# A helical minibinder and its contacts with an archaeal DUF2203 protein

The starting design was a 64-residue minibinder that laid two helices against a DUF2203 domain-containing protein from Archaea.

Target sequence: MTEYPYFDLNTARQLLPWLRNKLSEMKKIKYLTEEALMKGDKEALIQYTIQIDRIVKEITQKGIIIRDPDMGLVDFPAVINNRPAYLCWKIDEKDIEFWHYAEEGFRGRKKINGKEDILALT

Starting design: SMSMVRILRRVARYLEDVVRSGVGITGRQRREMQHAVAFLKLPAEMTRRAAIEGDGHEDPADRD

Predicted complex (target, then binder):
């Protein structure tokens, strides 16, 4: 039994409002962390690190892979055309519109055109 | 401003120095700092992936 869920388009899209909030929260903490470093504020740095750890764990425990936290780039594990794949999304994109096979990475991502066989989770 | 990876590395170094010196911290603060440093070093997988994808893989010796 796998410990990570696979997503379909519907289940991944349902998480986007939550995920936007988490990634936005992490970005705010990044700015606060930079400020705390300049000030040498040990207690703030401890608290911001704990907050970052919590956010990362909340995201990854849902099976979402954070590829680039500065771009807000994530991958949702999926099975597409009977192969290991990812639904791919960046925070500046309105919705999940791209995917790639596991071996191709972000550089090989393609637009979803409706002809893909995305394994449904029901 | 700095990337998340670079900020976290600087935080880890800073907190390690504070823990090593022991000056002006309680036992509880020391334990919290030690846990924070451990977390910052453990997410190296996430930060390495971000750096690799962001910079591209350009080491010709590793292309095999």

The binder's N-terminal loop and first helix followed a helical stretch of the target, with Met4, Ile7, Val11 and Tyr14 covering the surface from the target's Lys30 to its Leu45. The second helix ran past the target's Ile46, Thr49 and Asp53 and reached a strand, where binder Glu53 rested on target Arg67. Nothing was measured in a lab: every structure and every outcome here came from computational prediction.

## The second helix and the target's strands

The first candidate carried F39I/G54F, and the prediction was for greatly enhanced binding. Both positions lay in the binder's second helix. Ile39 kept the old phenylalanine's contacts with target Thr49 and Asp53 but gave up Ile52. Gly54 had made no lasting contact, whereas Phe54 reached target Leu73 and Phe106, a hydrophobic patch well suited to an aromatic ring.

The pose also shifted, bringing binder Tyr14 onto target Leu37 and binder Glu32 near the similarly charged target Glu43. Covering the patch was a plausible source of the gain, but neither mutation was tried alone. Both were carried forward.

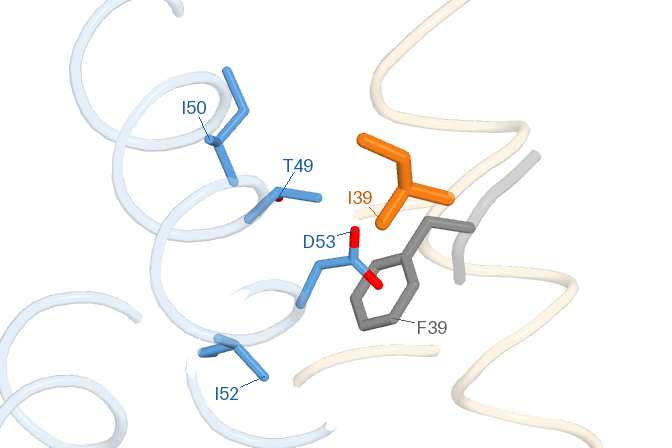
F39I beside target Thr49, Ile50, Ile52 and Asp53, with the old side chain in gray, the new one in orange and the target's residues in blue. Dashes in these pictures mark polar contacts in a single prediction; the description keeps to bonds found in a majority of the models.

D55Y was predicted to be favorable and joined the best design so far. The binder's aspartate had found no steady partner, while the tyrosine hydrogen-bonded to target Asp68 and leaned on Phe106. Its neighbors settled in too: binder Phe54 added target Cys88 and His100, and binder Ala50 gained a backbone hydrogen bond with target Arg67. Tyrosine probably suited this spot because it offered a ring to the aromatic neighbor and a hydrogen-bond donor to the acidic one.

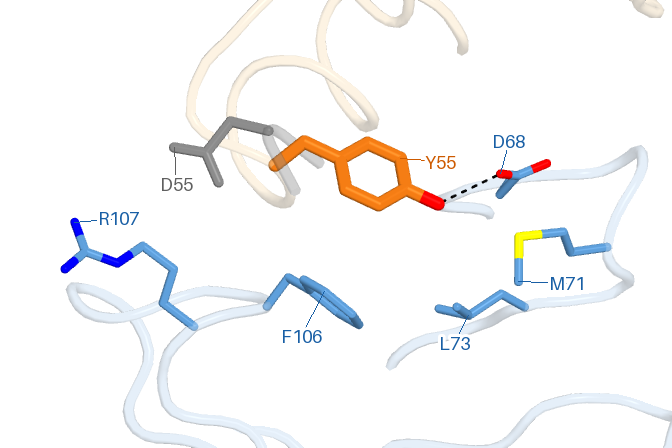
D55Y among target Asp68, Met71, Leu73, Phe106 and Arg107.

## The binder's N-terminal end and the surface around target Asp68

I7L left the design an equally good binder in the prediction and was not adopted. In the first helix, leucine lay against target Lys30, Thr33 and Glu34 just as isoleucine had, as one might expect of side chains with the same volume. Asp59 and Asp62 in the binder's tail moved away from target Asp68 and Asp70, with no evident benefit.

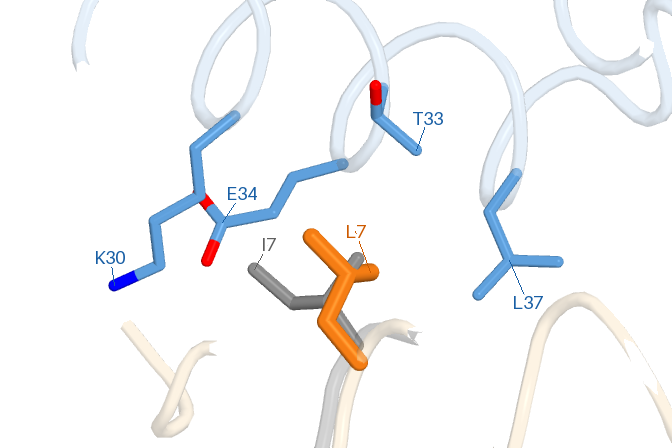
I7L against target Lys30, Thr33, Glu34 and Leu37.

With M2K/T47E, predicted affinity decreased relative to the best design so far, and the pair was dropped. In the binder's opening loop, Lys2 kept the backbone hydrogen bond to target Lys30 but lost the one to Glu34. In the second helix, Thr47 had rested on target Pro69, and Glu47 found nothing to hold. Farther along, binder Ala50 lost its bond to target Arg67, and binder Phe54 came away from target Arg67 and Leu73. A carboxylate may have been unwelcome by a proline flanked by acids, though the two mutations were not separated.

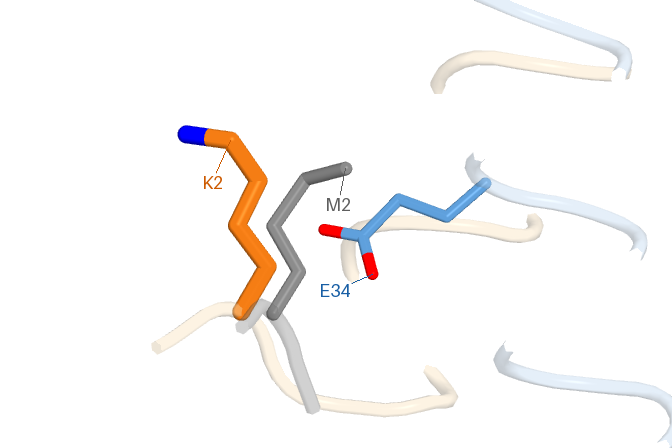
M2K beside target Glu34.

The prediction placed M4E far below the best design so far, so methionine stayed. Binder Met4, early in the first helix, had nestled among target Met26, Lys30 and Pro69 and made a backbone hydrogen bond with Asp70. The variant could not be positioned reliably, leaving its contacts unknown. The likely trouble was the cost of burying a charge in a largely nonpolar site next to an aspartate.

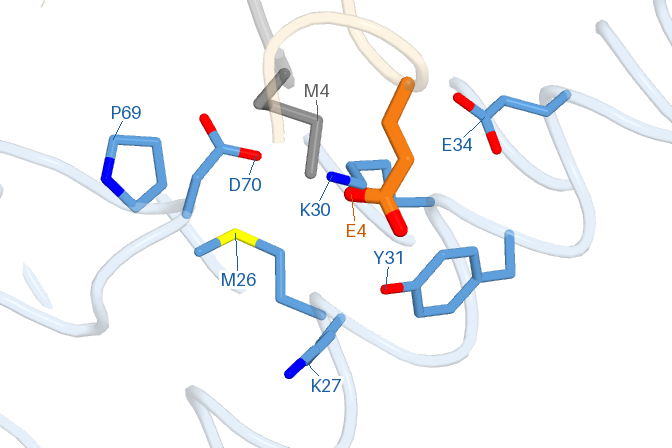
M4E laid onto the earlier design's pose, with target residues including Met26, Lys30, Pro69 and Asp70.

The I7L/A51K candidate was a keeper, predicted to bind the target better. Binder Leu7 again made the same contacts as isoleucine. In the second helix, Ala51 had only grazed target Arg67, whereas Lys51 lay against target Asp68; binder Asp62 also moved away from target Asp70. Since I7L alone had been neutral, the lysine probably supplied the gain, putting a long, positive side chain on an acidic surface, although no salt bridge appeared. Both mutations went forward.

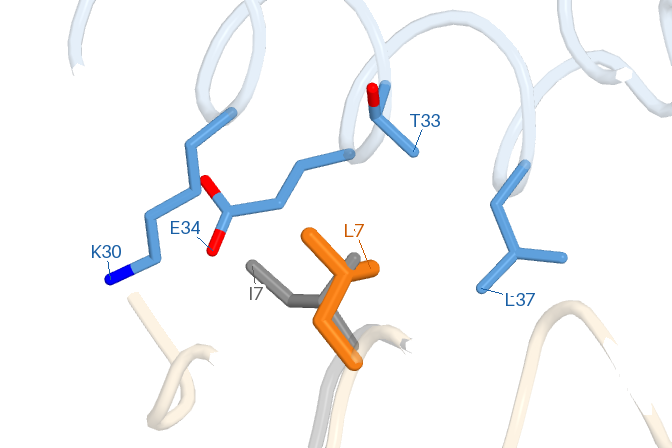
The I7L mutation of I7L/A51K, with target Lys30, Thr33, Glu34 and Leu37.

Next came L7P/E53D, for which the predicted call was sharply reduced binding. Binder Leu7 had covered target Lys30, Thr33 and Glu34, and binder Glu53 had by now formed a salt bridge with target Arg67. No trustworthy pose emerged for the variant. Proline, lacking a backbone amide hydrogen, could have disrupted the first helix, and the shorter aspartate could have fallen short of the arginine. Either or both might have been responsible, and neither was kept.

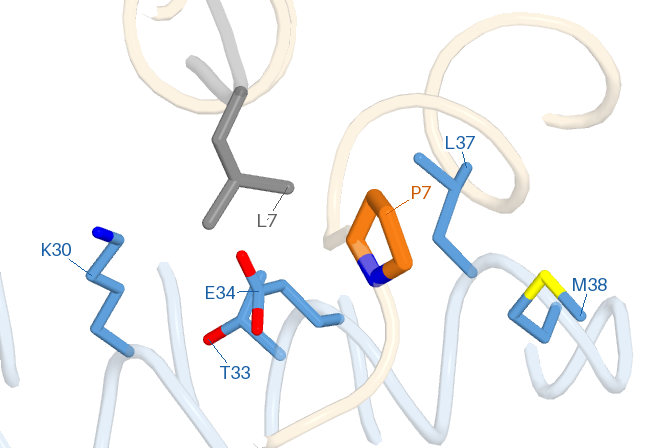
L7P superimposed on the earlier design's pose, near target Lys30, Thr33, Glu34, Leu37 and Met38.

## Around target Ile52, Asp53 and Val56

P43L was computed to be favorable and was carried forward. Pro43, midway along the binder's second helix, had scarcely reached target Asp53 and Val56. Leucine packed against both, and binder Met46 gained contact with target Val56, while binder Ile39 let go of target Ile50. The longer reach may have helped, as may the removal of a proline from within a helix.

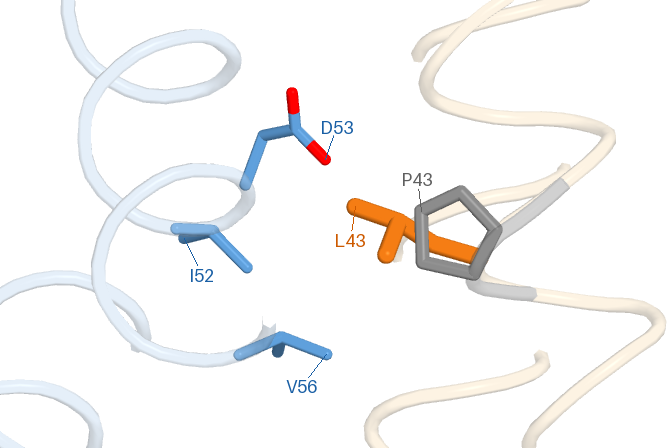
P43L facing target Ile52, Asp53 and Val56.

M4W/E53Q gave a binder expected to be just as good, and the best design so far stood. Binder Trp4 retained methionine's contacts and spread onto target Ile52 and Asp70, suggesting room for a larger hydrophobic group. Binder Gln53 replaced the salt bridge to target Arg67 with a hydrogen bond. Elsewhere, binder Lys51 gained a salt bridge to target Asp70, and binder Met2 lost its backbone bond to target Glu34. Gains and losses may have cancelled.

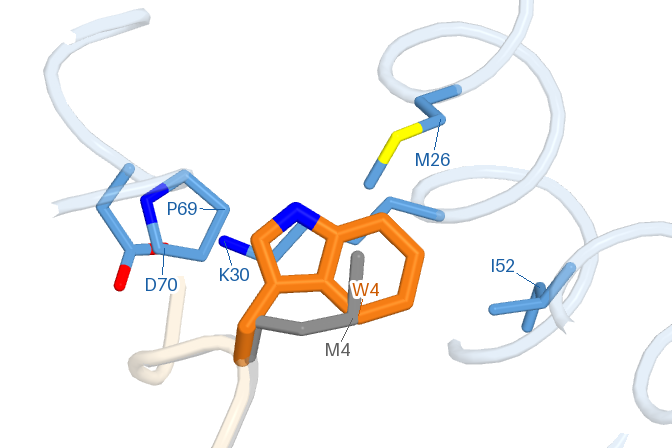
M4W among target Met26, Lys30, Ile52, Pro69 and Asp70.

Predicted affinity was maintained after S1M/L43K, which was not taken up. At the binder's tip, Met1 traded serine's hydrogen bonds with target Lys30 and Glu34 for simple packing on Glu34. Binder Lys43 covered target Asp53 and Val56 as leucine had, and added a salt bridge to Asp53. Lysine's aliphatic stem apparently stood in for leucine, consistent with a position that suited a long, helix-friendly side chain.

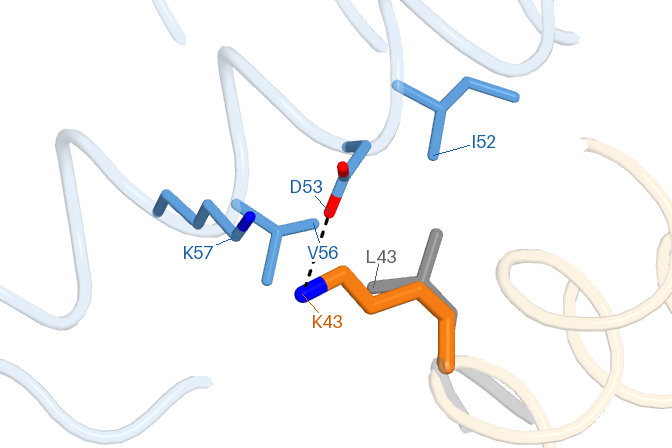
L43K facing target Ile52, Asp53, Val56 and Lys57.

## The opening loop and the polar margins

M2L/A50R came out level with the best design so far in the prediction and was set aside. Binder Leu2 preserved the backbone hydrogen bonds to target Lys30 and Glu34. In the second helix, Arg50 reached target Ile65, but it lost alanine's backbone bond to target Arg67 and brought its own positive charge near that arginine. Binder Met46 also left target Val56. The new packing may have offset these costs.

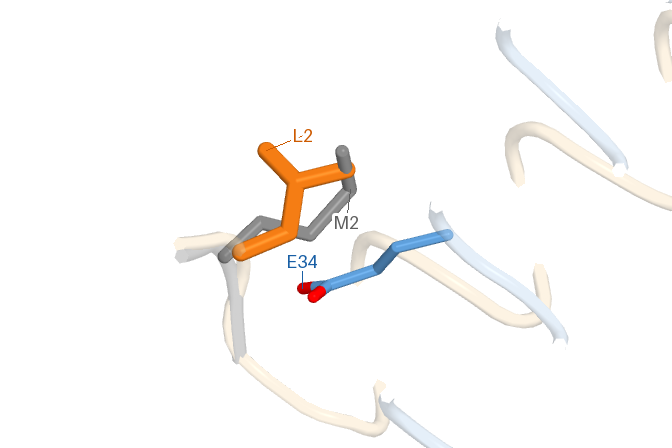
The M2L mutation of M2L/A50R, beside target Glu34.

The Q29E candidate brought no predicted gain or loss, and glutamine remained. Early in the binder's second helix, Gln29 had hydrogen-bonded to target Glu43; the mutation left two acids side by side. Binder Ser1 also lost its bond to target Glu34. These changes looked unfavorable, so the contacts did not explain the even result.

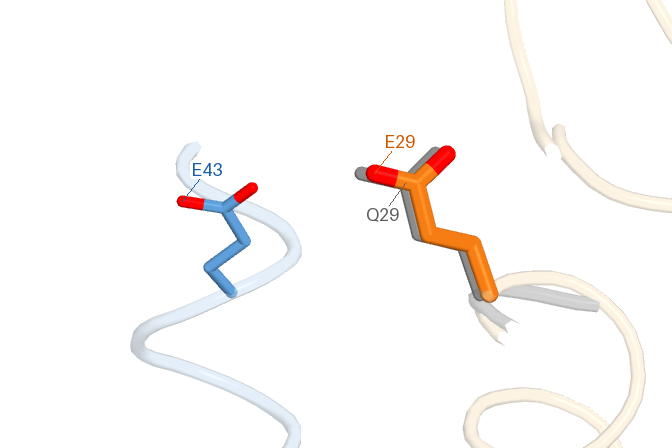
Q29E opposite target Glu43.

For Q29E/M46E, the predicted call was no change in binding, and neither mutation was retained. Binder Glu29 again sat near target Glu43. Glu46 gave up methionine's contact with target Val56 without finding another, while binder Leu15 picked up target Lys42. Given that Q29E alone was neutral, the packing of binder Met46 seemed dispensable.

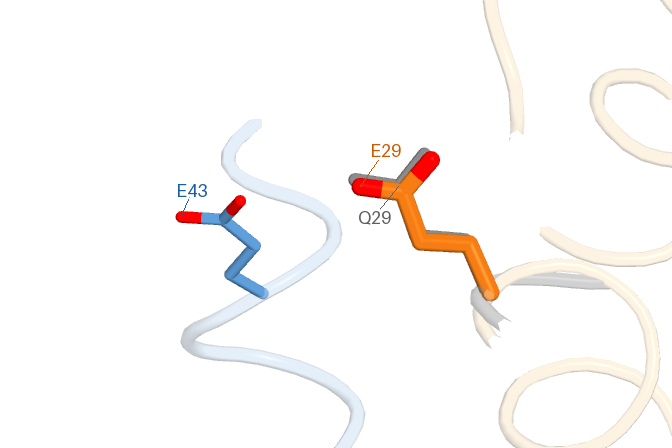
The Q29E mutation of Q29E/M46E, opposite target Glu43.

S1F/Y14Q had no appreciable computed effect and was left behind. Binder Phe1 lost serine's hydrogen bonds and had no stable partner. In the first helix, Tyr14 had lain across target Leu37, Gly40, Lys42 and Leu45, bonding to the backbone of Gly40. The smaller Gln14 touched only Leu37 and bonded to that residue's backbone instead. Binder Leu15 moved onto target Lys42, perhaps compensating, while binder Met2 lost its backbone bond to target Glu34.

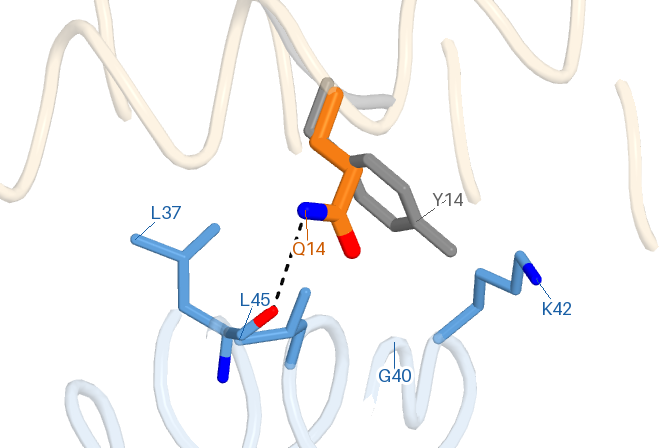
Y14Q with target Leu37, Gly40, Lys42 and Leu45.

M2L on its own left an equally good predicted binder, so methionine was retained. Either residue at this position in the binder's loop hydrogen-bonded to target Lys30 and Glu34 through the backbone, which probably explained why exchanging one nonpolar side chain for another mattered so little.

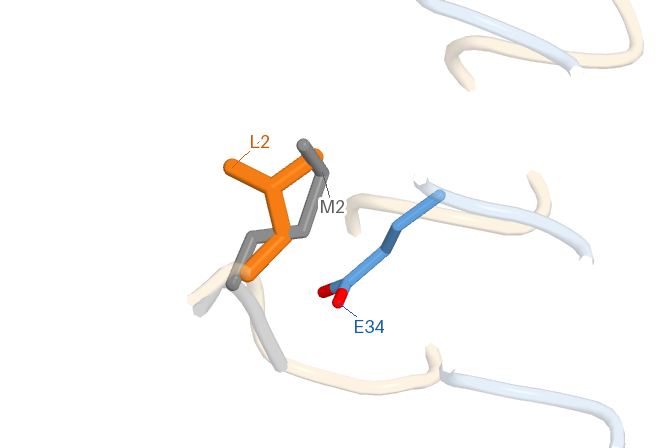
M2L next to target Glu34.

Modelled affinity held steady with S1Y/K51Y, and the best design so far was unchanged. Binder Tyr1 left target Lys30 and Glu34 to pack against and hydrogen-bond with Asp70. Binder Tyr51 lay on target Asp68 as lysine had, hinting that reach mattered more than charge there. Meanwhile, binder Met2 lost its backbone bond to target Glu34, and binder Asp59 drifted from target Asp68 toward Asp70.

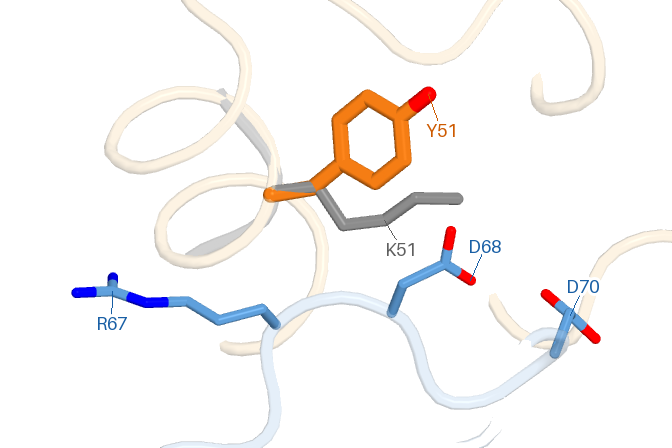
K51Y beside target Arg67, Asp68 and Asp70.

## Along target Lys30, Thr33 and Glu34

The calculation put L7V level with the best design so far, and leucine stayed. Although shorter, binder Val7 still reached target Lys30, Thr33 and Glu34, and binder Met2 added packing against Glu34. This site evidently did not demand one exact aliphatic shape.

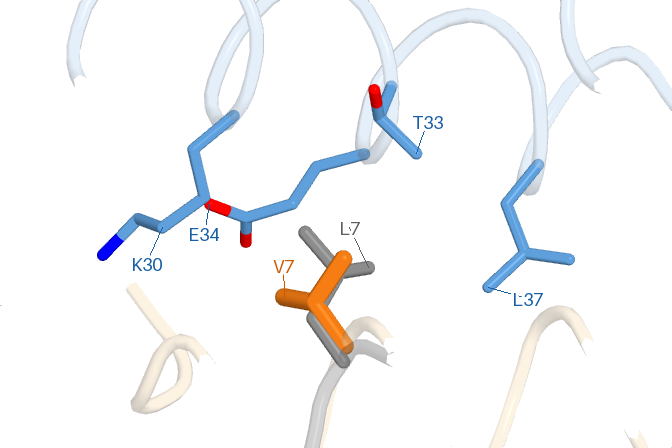
L7V against target Lys30, Thr33, Glu34 and Leu37.

The M2L/A38P candidate neither gained nor lost in predicted binding and was not adopted. Binder Leu2 once more kept the backbone bonds to target Lys30 and Glu34. Position 38, in the binder's second helix, had no persistent contact as either alanine or proline. A helical proline is often costly, and the contacts did not show why this one was tolerated.

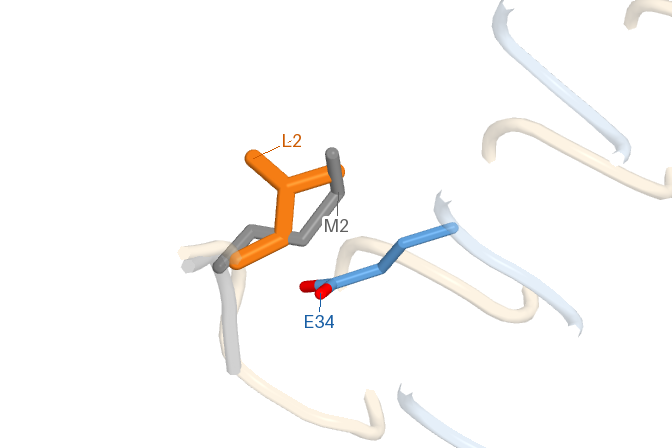
The M2L mutation of M2L/A38P, beside target Glu34.

L7E was predicted to do essentially nothing to binding and was not kept. Like leucine, binder Glu7 lay along target Lys30, Thr33 and Glu34. Its carboxylate formed a salt bridge with the lysine but also approached the target's glutamate, and binder Ser1 and Met2 both lost their hydrogen bonds to that residue. Attraction and repulsion may have roughly balanced, in contrast to the heavy penalty for glutamate at binder position 4.

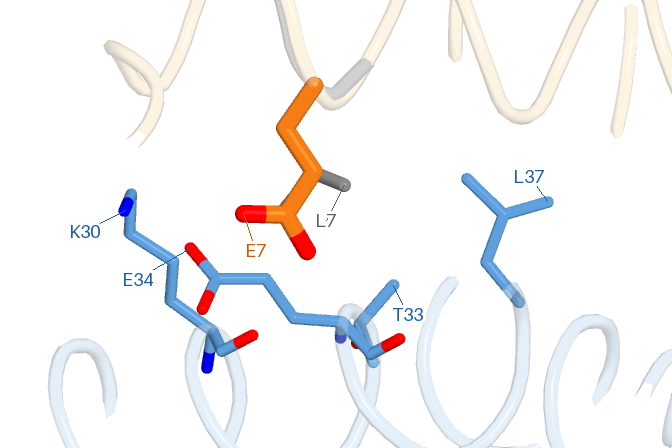
L7E against target Lys30, Thr33, Glu34 and Leu37.

## The interface as a whole

The best design overall was the candidate that added P43L, carrying I7L/F39I/P43L/A51K/G54F/D55Y relative to the start. It ranked far above the starting design, and its interface was predicted with confidence.

Final design: SMSMVRLLRRVARYLEDVVRSGVGITGRQRREMQHAVAILKLLAEMTRRAKIEFYGHEDPADRD

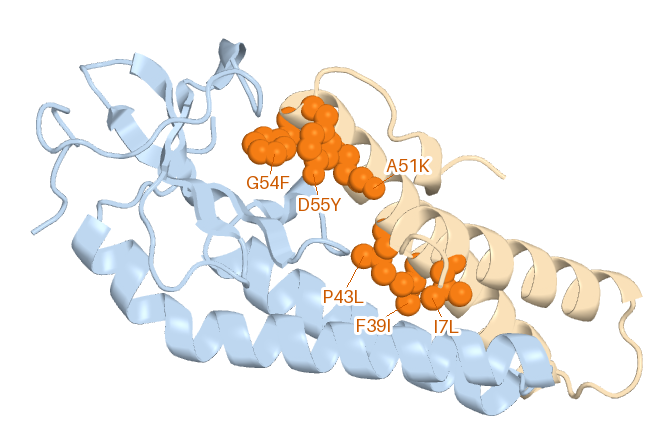
The whole final complex, with the target in pale blue, the binder in pale orange and the side chains that differ from the start as orange spheres.

The predictions favored a binder that held this target at both ends of its helical framework. In the first helix, that meant a sizeable hydrophobic residue at position 4, methionine or possibly tryptophan, against target Met26, Lys30 and Pro69. Late in the second helix, it meant Phe54 on the patch around target Leu73 and Phe106, although Phe54 was only assessed together with Ile39, and Tyr55 spanning target Asp68 and Phe106. Long side chains were also preferred at binder position 43, over target Asp53 and Val56, and at position 51, over target Asp68. At binder position 53, glutamate and glutamine both reached target Arg67.

Binder Val11, Met33, Ala36 and Leu40 supplied nonpolar packing in between but were never varied. Positions 1, 7, 14, 29, 46 and 50 accepted quite different side chains, and extra contacts did not by themselves improve the ranking. The predictions argued most clearly against an acid at binder position 4, and also against proline at 43 and aspartate at 55. They disfavored L7P/E53D strongly and M2K/T47E less so, which suggested keeping the first helix free of proline and preserving the second helix's hold on target Arg67 and Pro69.